# A nanobody against an organic solvent tolerance-like domain

A tyrosine stands on one strand of our site, its ring available for packing and its hydroxyl for hydrogen bonding. It belongs to the target, an organic solvent tolerance-like N-terminal domain-containing protein from Nitrospirota. All structures and binding effects here are computed, and none has been tested experimentally.

Target sequence: MTLFADKMLVYYSEEKGSSNIKRIDAEGNVKLIKGDRVVTSKFATYFAEPEERIIFTGEPKATEGENVVIGTKMIYFMKDDRSIVENSKVLLIERKGEKQQP

Starting nanobody: QVQLQESGGGLVQPGGSLRLSCAASGFTGRNSFMSWVRQAPGEGREWVSRINNDGRKADYADSVKGRFTIARDNVKNTLYLLMDSLKSDDTAVYYCARLNVDPDKGPMSLYWGQGTQVTVSS

A model of the two together, with the target as the first chain:
């Protein structure tokens, strides 16, 4: 799994004499690639706690194979490998004549 | 090329102990979380533990608290899981994972090892 963006800002918290990654703000041409899953958006935010997750905003679109899902906000929970999409629409991209992919 | 390689799994009796290792190679920088994740036969992956970039803050799943200890050695680029008081429910393949972040322009990437089998059998 890899997340690309034009800019990433890492925010730290300081606890017990240690700096810990708390949040990462990603901005511009955000693209998450995980196997066949691709998520694109204008913004993403990684939160380390309480549940490790990535929140996509700014016209988020998820594709997996021929399925496309759009919404206003997508949340990917990393520990569970599970997603939630707010105000979702499912868009199907039909491929000519194929029942199985190569 | 980056790589994570787990070792130290095996067969152990209930109440026994094991130490898992994960050797990391090819990674640059220290902006990372490292984690252990396990998968029992026929089940989904279960997060076990995570340690921050300098090794000073660790978190554990409730099911392993007080029995397991995560540690990392940034000189050797090695992650450890010390497992004590093992139970049959701890039987799984244990995976090392690394969330790596290159600051400013990214990427943020999650890498996985191949796994090491731990079997707790009476």
């Amino acid at each position: 799994m890899t997340l690309f963006a034009d800019k990433m800002l890492v925010y730290y918290s300081e606890e017990k004499g240690s700096s810990n990654i708390k949040r990462i703000d990603a901005e511009g041409n955000v693209k998450l690639i995980k196997g066949d899953r691709v998520v694109t958006s204008k913004f993403a935010t990684y939160f380390a706690e309480p549940e490790e997750r990535i929140i996509f905003t700014g016209e988020p679109k998820a594709t997996e194979g021929e399925n496309v899902v759009i919404g206003t906000k997508m949340i990917y929970f990393m520990k569970d490998d599970r997603s939630i999409v707010e105000n979702s629409k499912v868009l199907l991209i039909e491929r000519k004549g194929e029942k199985q992919q190569p | 090329q980056v790589q994570l390689q787990e070792s130290g799994g095996g067969l152990v009796q209930p109440g026994g102990s094991l130490r898992l290792s994960c050797a990391a190679s090819g990674f640059t920088g220290r902006n990372s979380f490292m984690s252990w994740v396990r998968q029992a036969p026929g089940e989904g992956r279960e997060w076990v533990s995570r340690i921050n970039n300098d090794g000073r803050k660790a978190d554990y799943a409730d099911s392993v608290k007080g029995r397991f200890t995560i540690a990392r050695d940034n000189v050797k680029n090695t992650l450890y899981l010390l497992m004590d008081s093992l139970k049959s429910d701890d039987t799984a393949v244990y995976y090392c994972a690394r969330l790596n972040v290159d600051p400013d322009k990214g990427p943020m990437s999650l890498y996985w090892g191949q796994g090491t089998q731990v079997t707790v059998s009476s």

Numbering is sequential along each chain, with no antibody scheme. Each step makes one edit to the binder and compares it with the template, the best design so far.

## CDR2 and CDR1 on the target's surface

Adding Asn52→Asp to the binder should make binding tighter. In CDR2, Asn52 hydrogen-bonds to the target's Ser18 and Asn20. Aspartate keeps only the Asn20 contacts, but its neighbor Asn53 now bonds to target Ser19 and Asn20. This rearranged grip on a polar loop seems to outweigh some packing lost elsewhere. Asp52 enters the template.

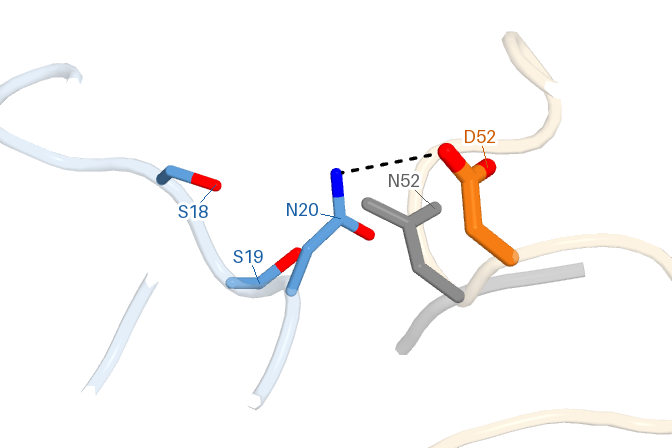
Asn52→Asp beside target Ser18, Ser19 and Asn20, with the old side chain gray, the new one orange and target residues blue. These views use one predicted model apiece and draw its polar contacts as dashes; some don't hold up in repeat predictions, and the text doesn't count them.

For Ser32→Phe, the predicted call is much worse. The template's CDR1 serine lies against target Tyr46 and hydrogen-bonds to it. With phenylalanine, the binder cannot be placed reliably, so crowding by the ring is only a guess. Serine stays.

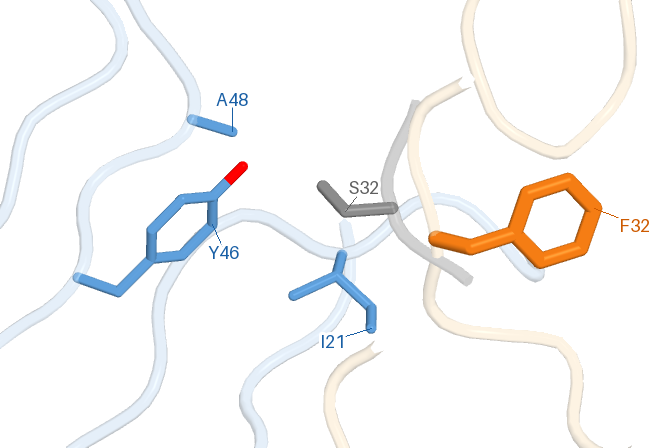
Ser32→Phe laid onto the template's pose, with target Ile21, Tyr46 and Ala48.

## CDR3 along the target's first strand

With Pro107→Val in place, the binder is predicted to outperform the template by a wide margin. Proline rests on target Thr2 and Phe4, while valine keeps only Phe4. Binder Gly106 gains a backbone hydrogen bond with target Ala5, although contacts with target Met8 are lost. Valine favors an extended backbone, which plausibly helps CDR3 pair with this strand. Val107 is carried forward.

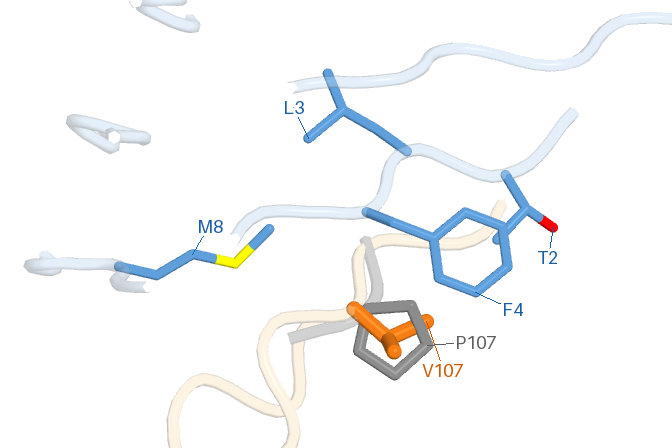
Pro107→Val with target Thr2, Leu3, Phe4 and Met8.

Taken alone, Met108→Gln is expected to bind far less tightly than the template. Methionine pairs its backbone with target Leu3 and nestles among Leu3, Tyr46 and Ile54. The glutamine variant yields no trustworthy pose, perhaps because a polar amide is costly to bury there. We keep methionine.

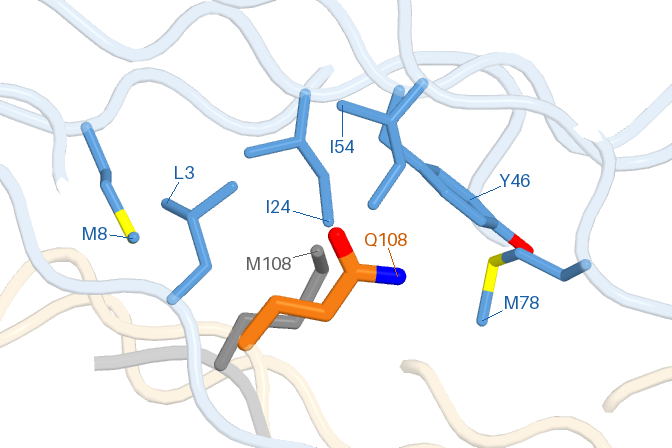
Met108→Gln laid onto the template's pose, with target residues including Leu3, Tyr46 and Ile54.

## The CDR1 and CDR2 flank

The Asn31→Phe variant's predicted engagement with the target remains about steady. This CDR1 asparagine only grazes target Ile21, whereas phenylalanine packs against Val10 and Ile21. Other contacts come and go, with binder Arg30 and Asp52 losing hydrogen bonds, so gains and losses may cancel. The template is unchanged.

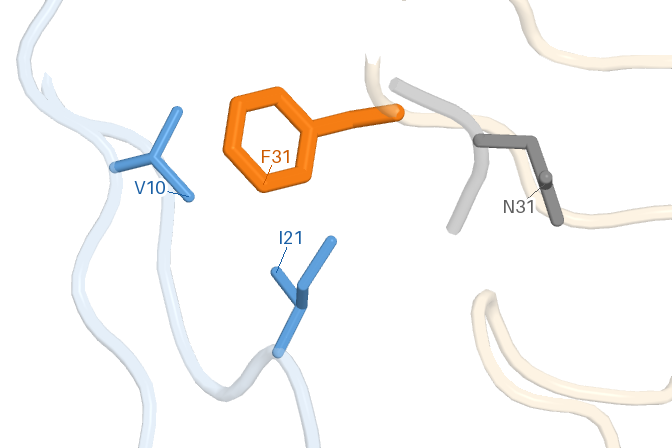
Asn31→Phe with target Val10 and Ile21.

Adding Arg50→Tyr is expected to make binding much weaker. Arginine reaches from CDR2 to hydrogen-bond with the backbone of target Ala48. Tyrosine merely brushes target Asn20, and binder Lys57 loses its salt bridge to target Glu49. A long, positive side chain probably suits this acidic loop better, and Arg50 stays.

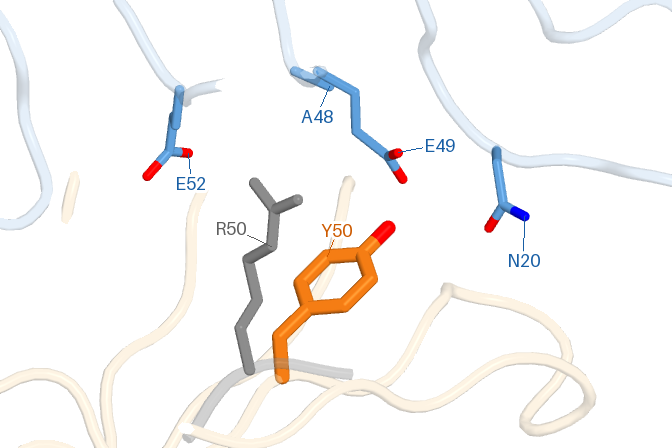
Arg50→Tyr with target Asn20, Ala48, Glu49 and Glu52.

For Arg30→Ile, the computed call is no real difference. This CDR1 arginine lies against target Tyr12 and hydrogen-bonds to it, while isoleucine leans on target Ile21 instead. One contact can apparently stand in for the other. The edit is not adopted.

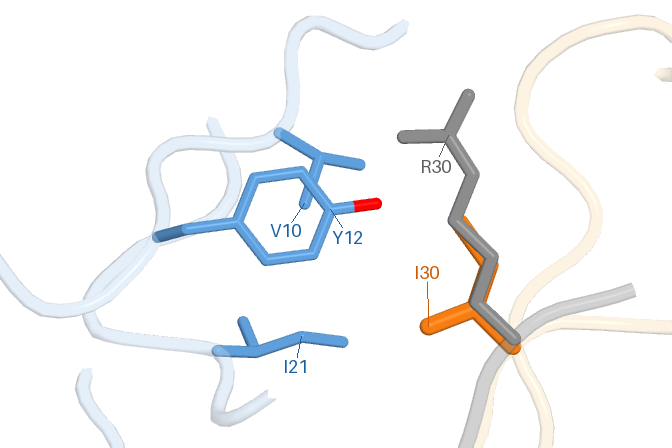
Arg30→Ile with target Val10, Tyr12 and Ile21.

With Arg30→Gly in place, the binder is predicted to fall far short of the template. Glycine loses Tyr12 and finds no lasting target contact. The pose shifts, and binder Trp47, Arg50 and Asp52 each lose an interaction. Read alongside isoleucine, this suggests that position 30 needs a side chain to anchor or stiffen CDR1, though not necessarily a charged one. Arginine remains.

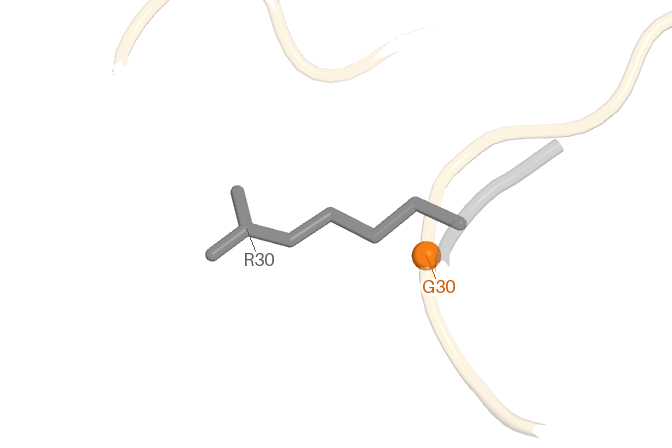
Arg30→Gly, with the template binder laid onto the new pose.

Taken alone, Asn31→Val is expected to bind about as tightly as the template. Both side chains hardly reach target Ile21, and small contact changes elsewhere bring no net benefit. Since asparagine, phenylalanine and valine fare alike, this position appears permissive. We retain asparagine.

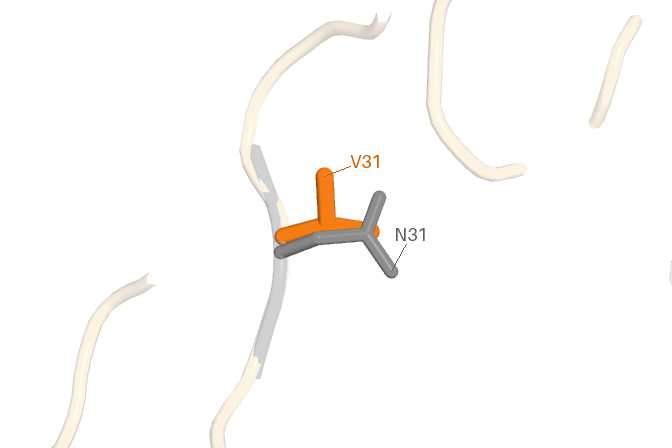
Asn31→Val in close-up.

The Arg56→Gly variant's modeled engagement likewise holds steady. Neither residue keeps a contact with the target from this CDR2 position, so there is presumably little to lose. This step leaves the template as it is.

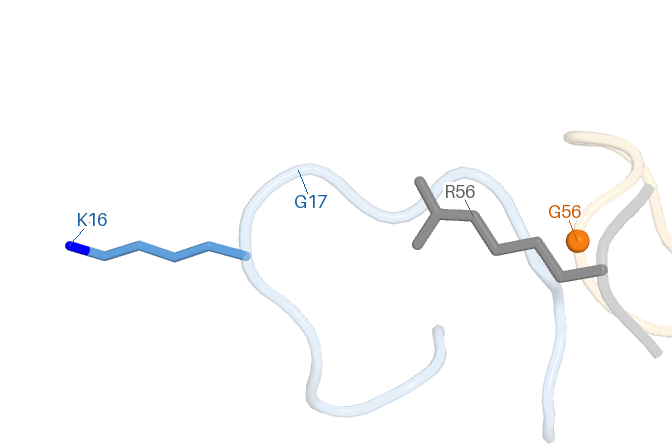
Arg56→Gly with target Lys16 and Gly17.

## The hydrophobic surface around target Tyr46

Adding Met108→Trp is predicted to weaken binding greatly. Tryptophan preserves methionine's backbone bond and packing partners, and also reaches target Met1, Met8, Ile24 and Met78. However, binder Asp54 loses its hydrogen bonds to target Asn20. The contacts do not fully explain so large a drop, but the rigid ring may disturb how the binder sits. Methionine stays.

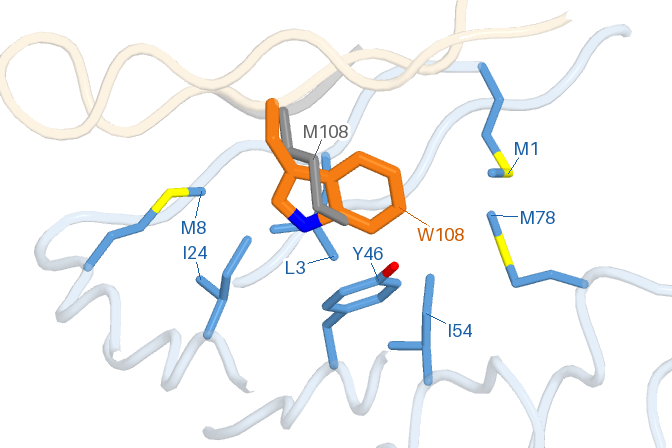
Met108→Trp with target Met1, Leu3, Met8, Ile24, Tyr46, Ile54 and Met78.

For Phe33→Asp, the predicted call is much worse. The CDR1 phenylalanine only skims target Tyr46 and Glu52, and aspartate only skims Asn20. Yet binder Arg30, Arg50 and Asp52 all lose hydrogen bonds. The ring may brace these neighbors, and a negative charge near target Glu52 may add repulsion. We keep Phe33.

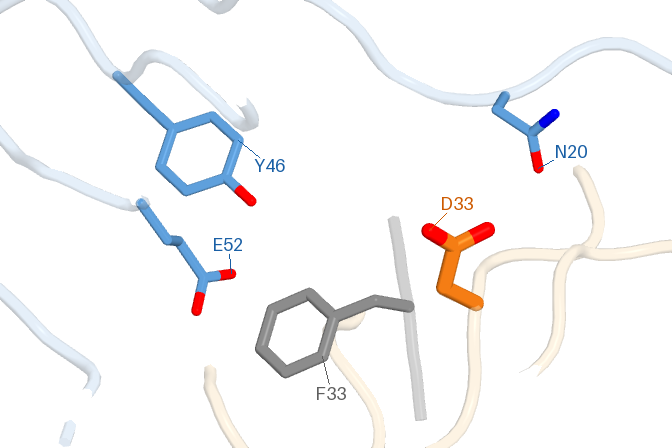
Phe33→Asp with target Asn20, Tyr46 and Glu52.

With Leu99→Val in place, the modeled binder underperforms the template badly. Leucine extends from CDR3 onto target Tyr46, while valine makes only glancing contact with Glu52 and Met78. Binder Met108 also loses its packing against target Leu3. Valine seems too short for this space, and leucine is retained.

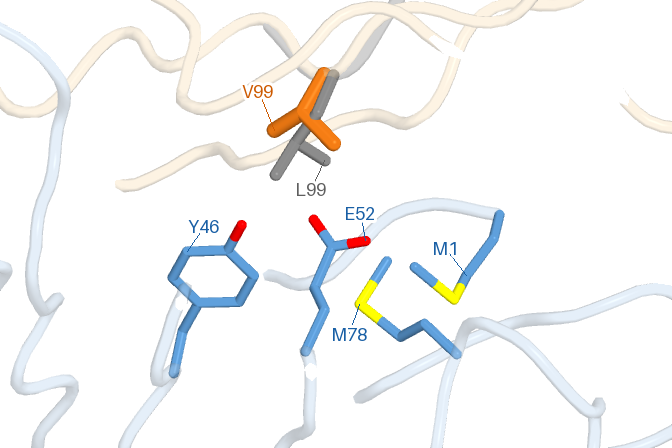
Leu99→Val with target Met1, Tyr46, Glu52 and Met78.

Taken alone, Ser32→Tyr is expected to bind much less tightly than the template. Serine's contacts with target Tyr46 give way to a faint touch on Ile21, and the hydrogen bond to target Tyr12 passes from binder Arg30 to Asn31. As with phenylalanine, the ring probably does not fit. The edit is set aside.

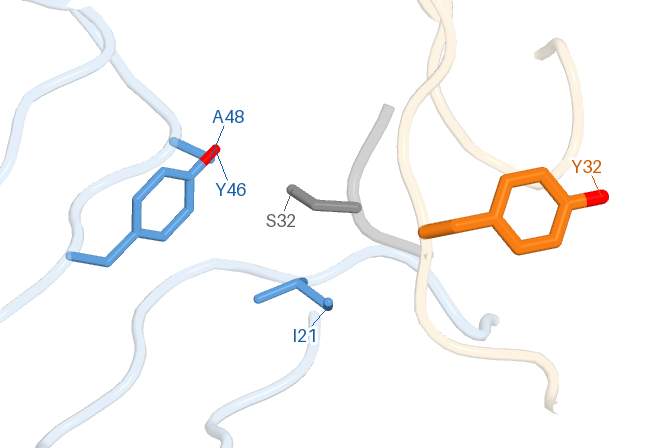
Ser32→Tyr with target Ile21, Tyr46 and Ala48.

The Ser32→Ile variant's engagement is predicted to intensify. Isoleucine gives up serine's hydrogen bond but packs against both Tyr46 and Ile21 of the target. A branched aliphatic side chain apparently fills this hydrophobic gap without the bulk of a ring. Ile32 joins the template.

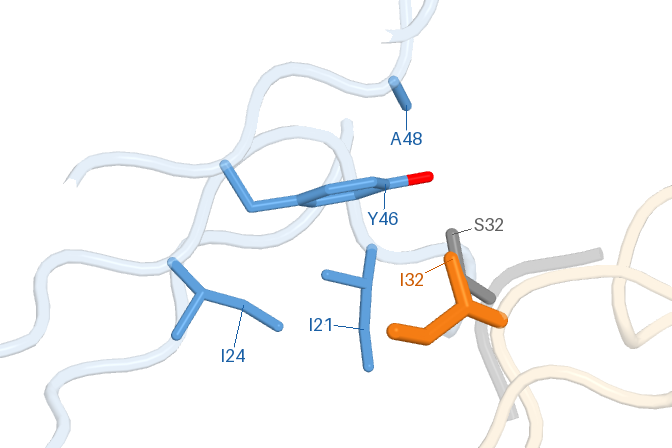
Ser32→Ile with target Ile21, Ile24, Tyr46 and Ala48.

Adding Ile32→Trp is expected to make binding far weaker. Tryptophan keeps target Ile21 but trades Tyr46 for Tyr12, and binder Asp54 exchanges its bonds to target Asn20 for one to Ser18. Every aromatic tried here fares poorly, which suggests a limit on size or shape. Isoleucine stays.

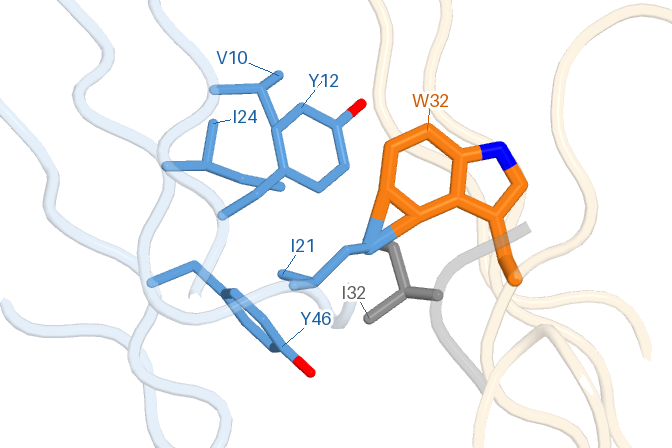
Ile32→Trp with target Val10, Tyr12, Ile21, Ile24 and Tyr46.

For Val101→Tyr, the computed call is much worse. This CDR3 valine sits on target Ile24. Tyrosine also reaches target Met8, Val10 and Ile21, while binder Pro103 loses its hold on Val10. The ring may crowd its own loop, though the contacts alone do not settle the cause. Valine remains.

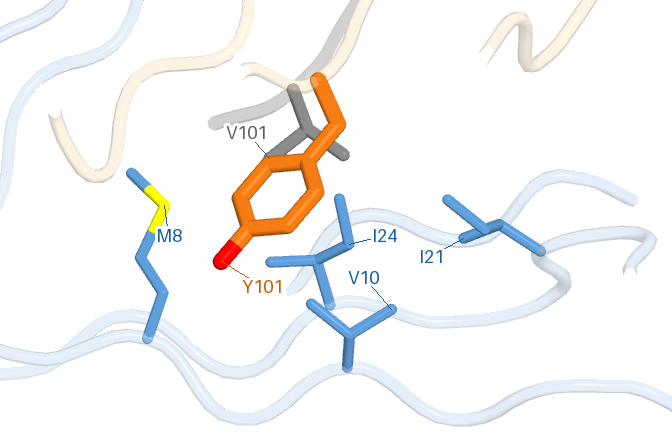
Val101→Tyr with target Met8, Val10, Ile21 and Ile24.

## The interface as a whole

The best design carries Asn52→Asp, Pro107→Val and Ser32→Ile. Its interface is modeled with confidence, and it is predicted to bind far better than the start.

Final nanobody: QVQLQESGGGLVQPGGSLRLSCAASGFTGRNIFMSWVRQAPGEGREWVSRIDNDGRKADYADSVKGRFTIARDNVKNTLYLLMDSLKSDDTAVYYCARLNVDPDKGVMSLYWGQGTQVTVSS

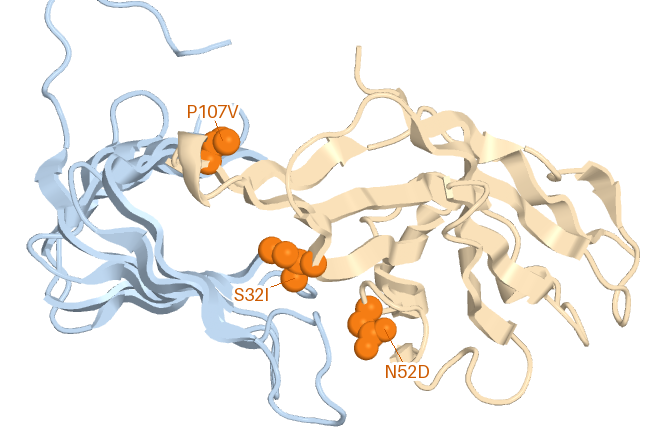
The final complex, with the target pale blue, the binder pale orange and side chains that differ from the start as orange spheres.

The predictions favor a CDR3 that pairs with the target's first strand through the backbones of Gly106, Met108 and Leu110, with valine preferred to proline at 107. Around target Tyr46, they favor medium-sized hydrophobic side chains on the binder: isoleucine at 32, leucine at 99 and methionine at 108. A compact valine at 101 covers target Ile24.

On the polar flank, the favored binder holds the target's Ser19 and Asn20 through Asp52, Asn53 and Asp54, and offers Arg50 to the target's Ala48 backbone and Glu52. It keeps phenylalanine at 33 and a substantial side chain, arginine or isoleucine, at 30. Binder positions 31 and 56 tolerate the edits tried.

The predictions disfavor aromatics at binder position 32, tyrosine at 50 or 101, glutamine or tryptophan at 108, aspartate at 33, valine at 99 and glycine at 30. On this surface, a side chain's fit appears to matter more than how many target residues it touches.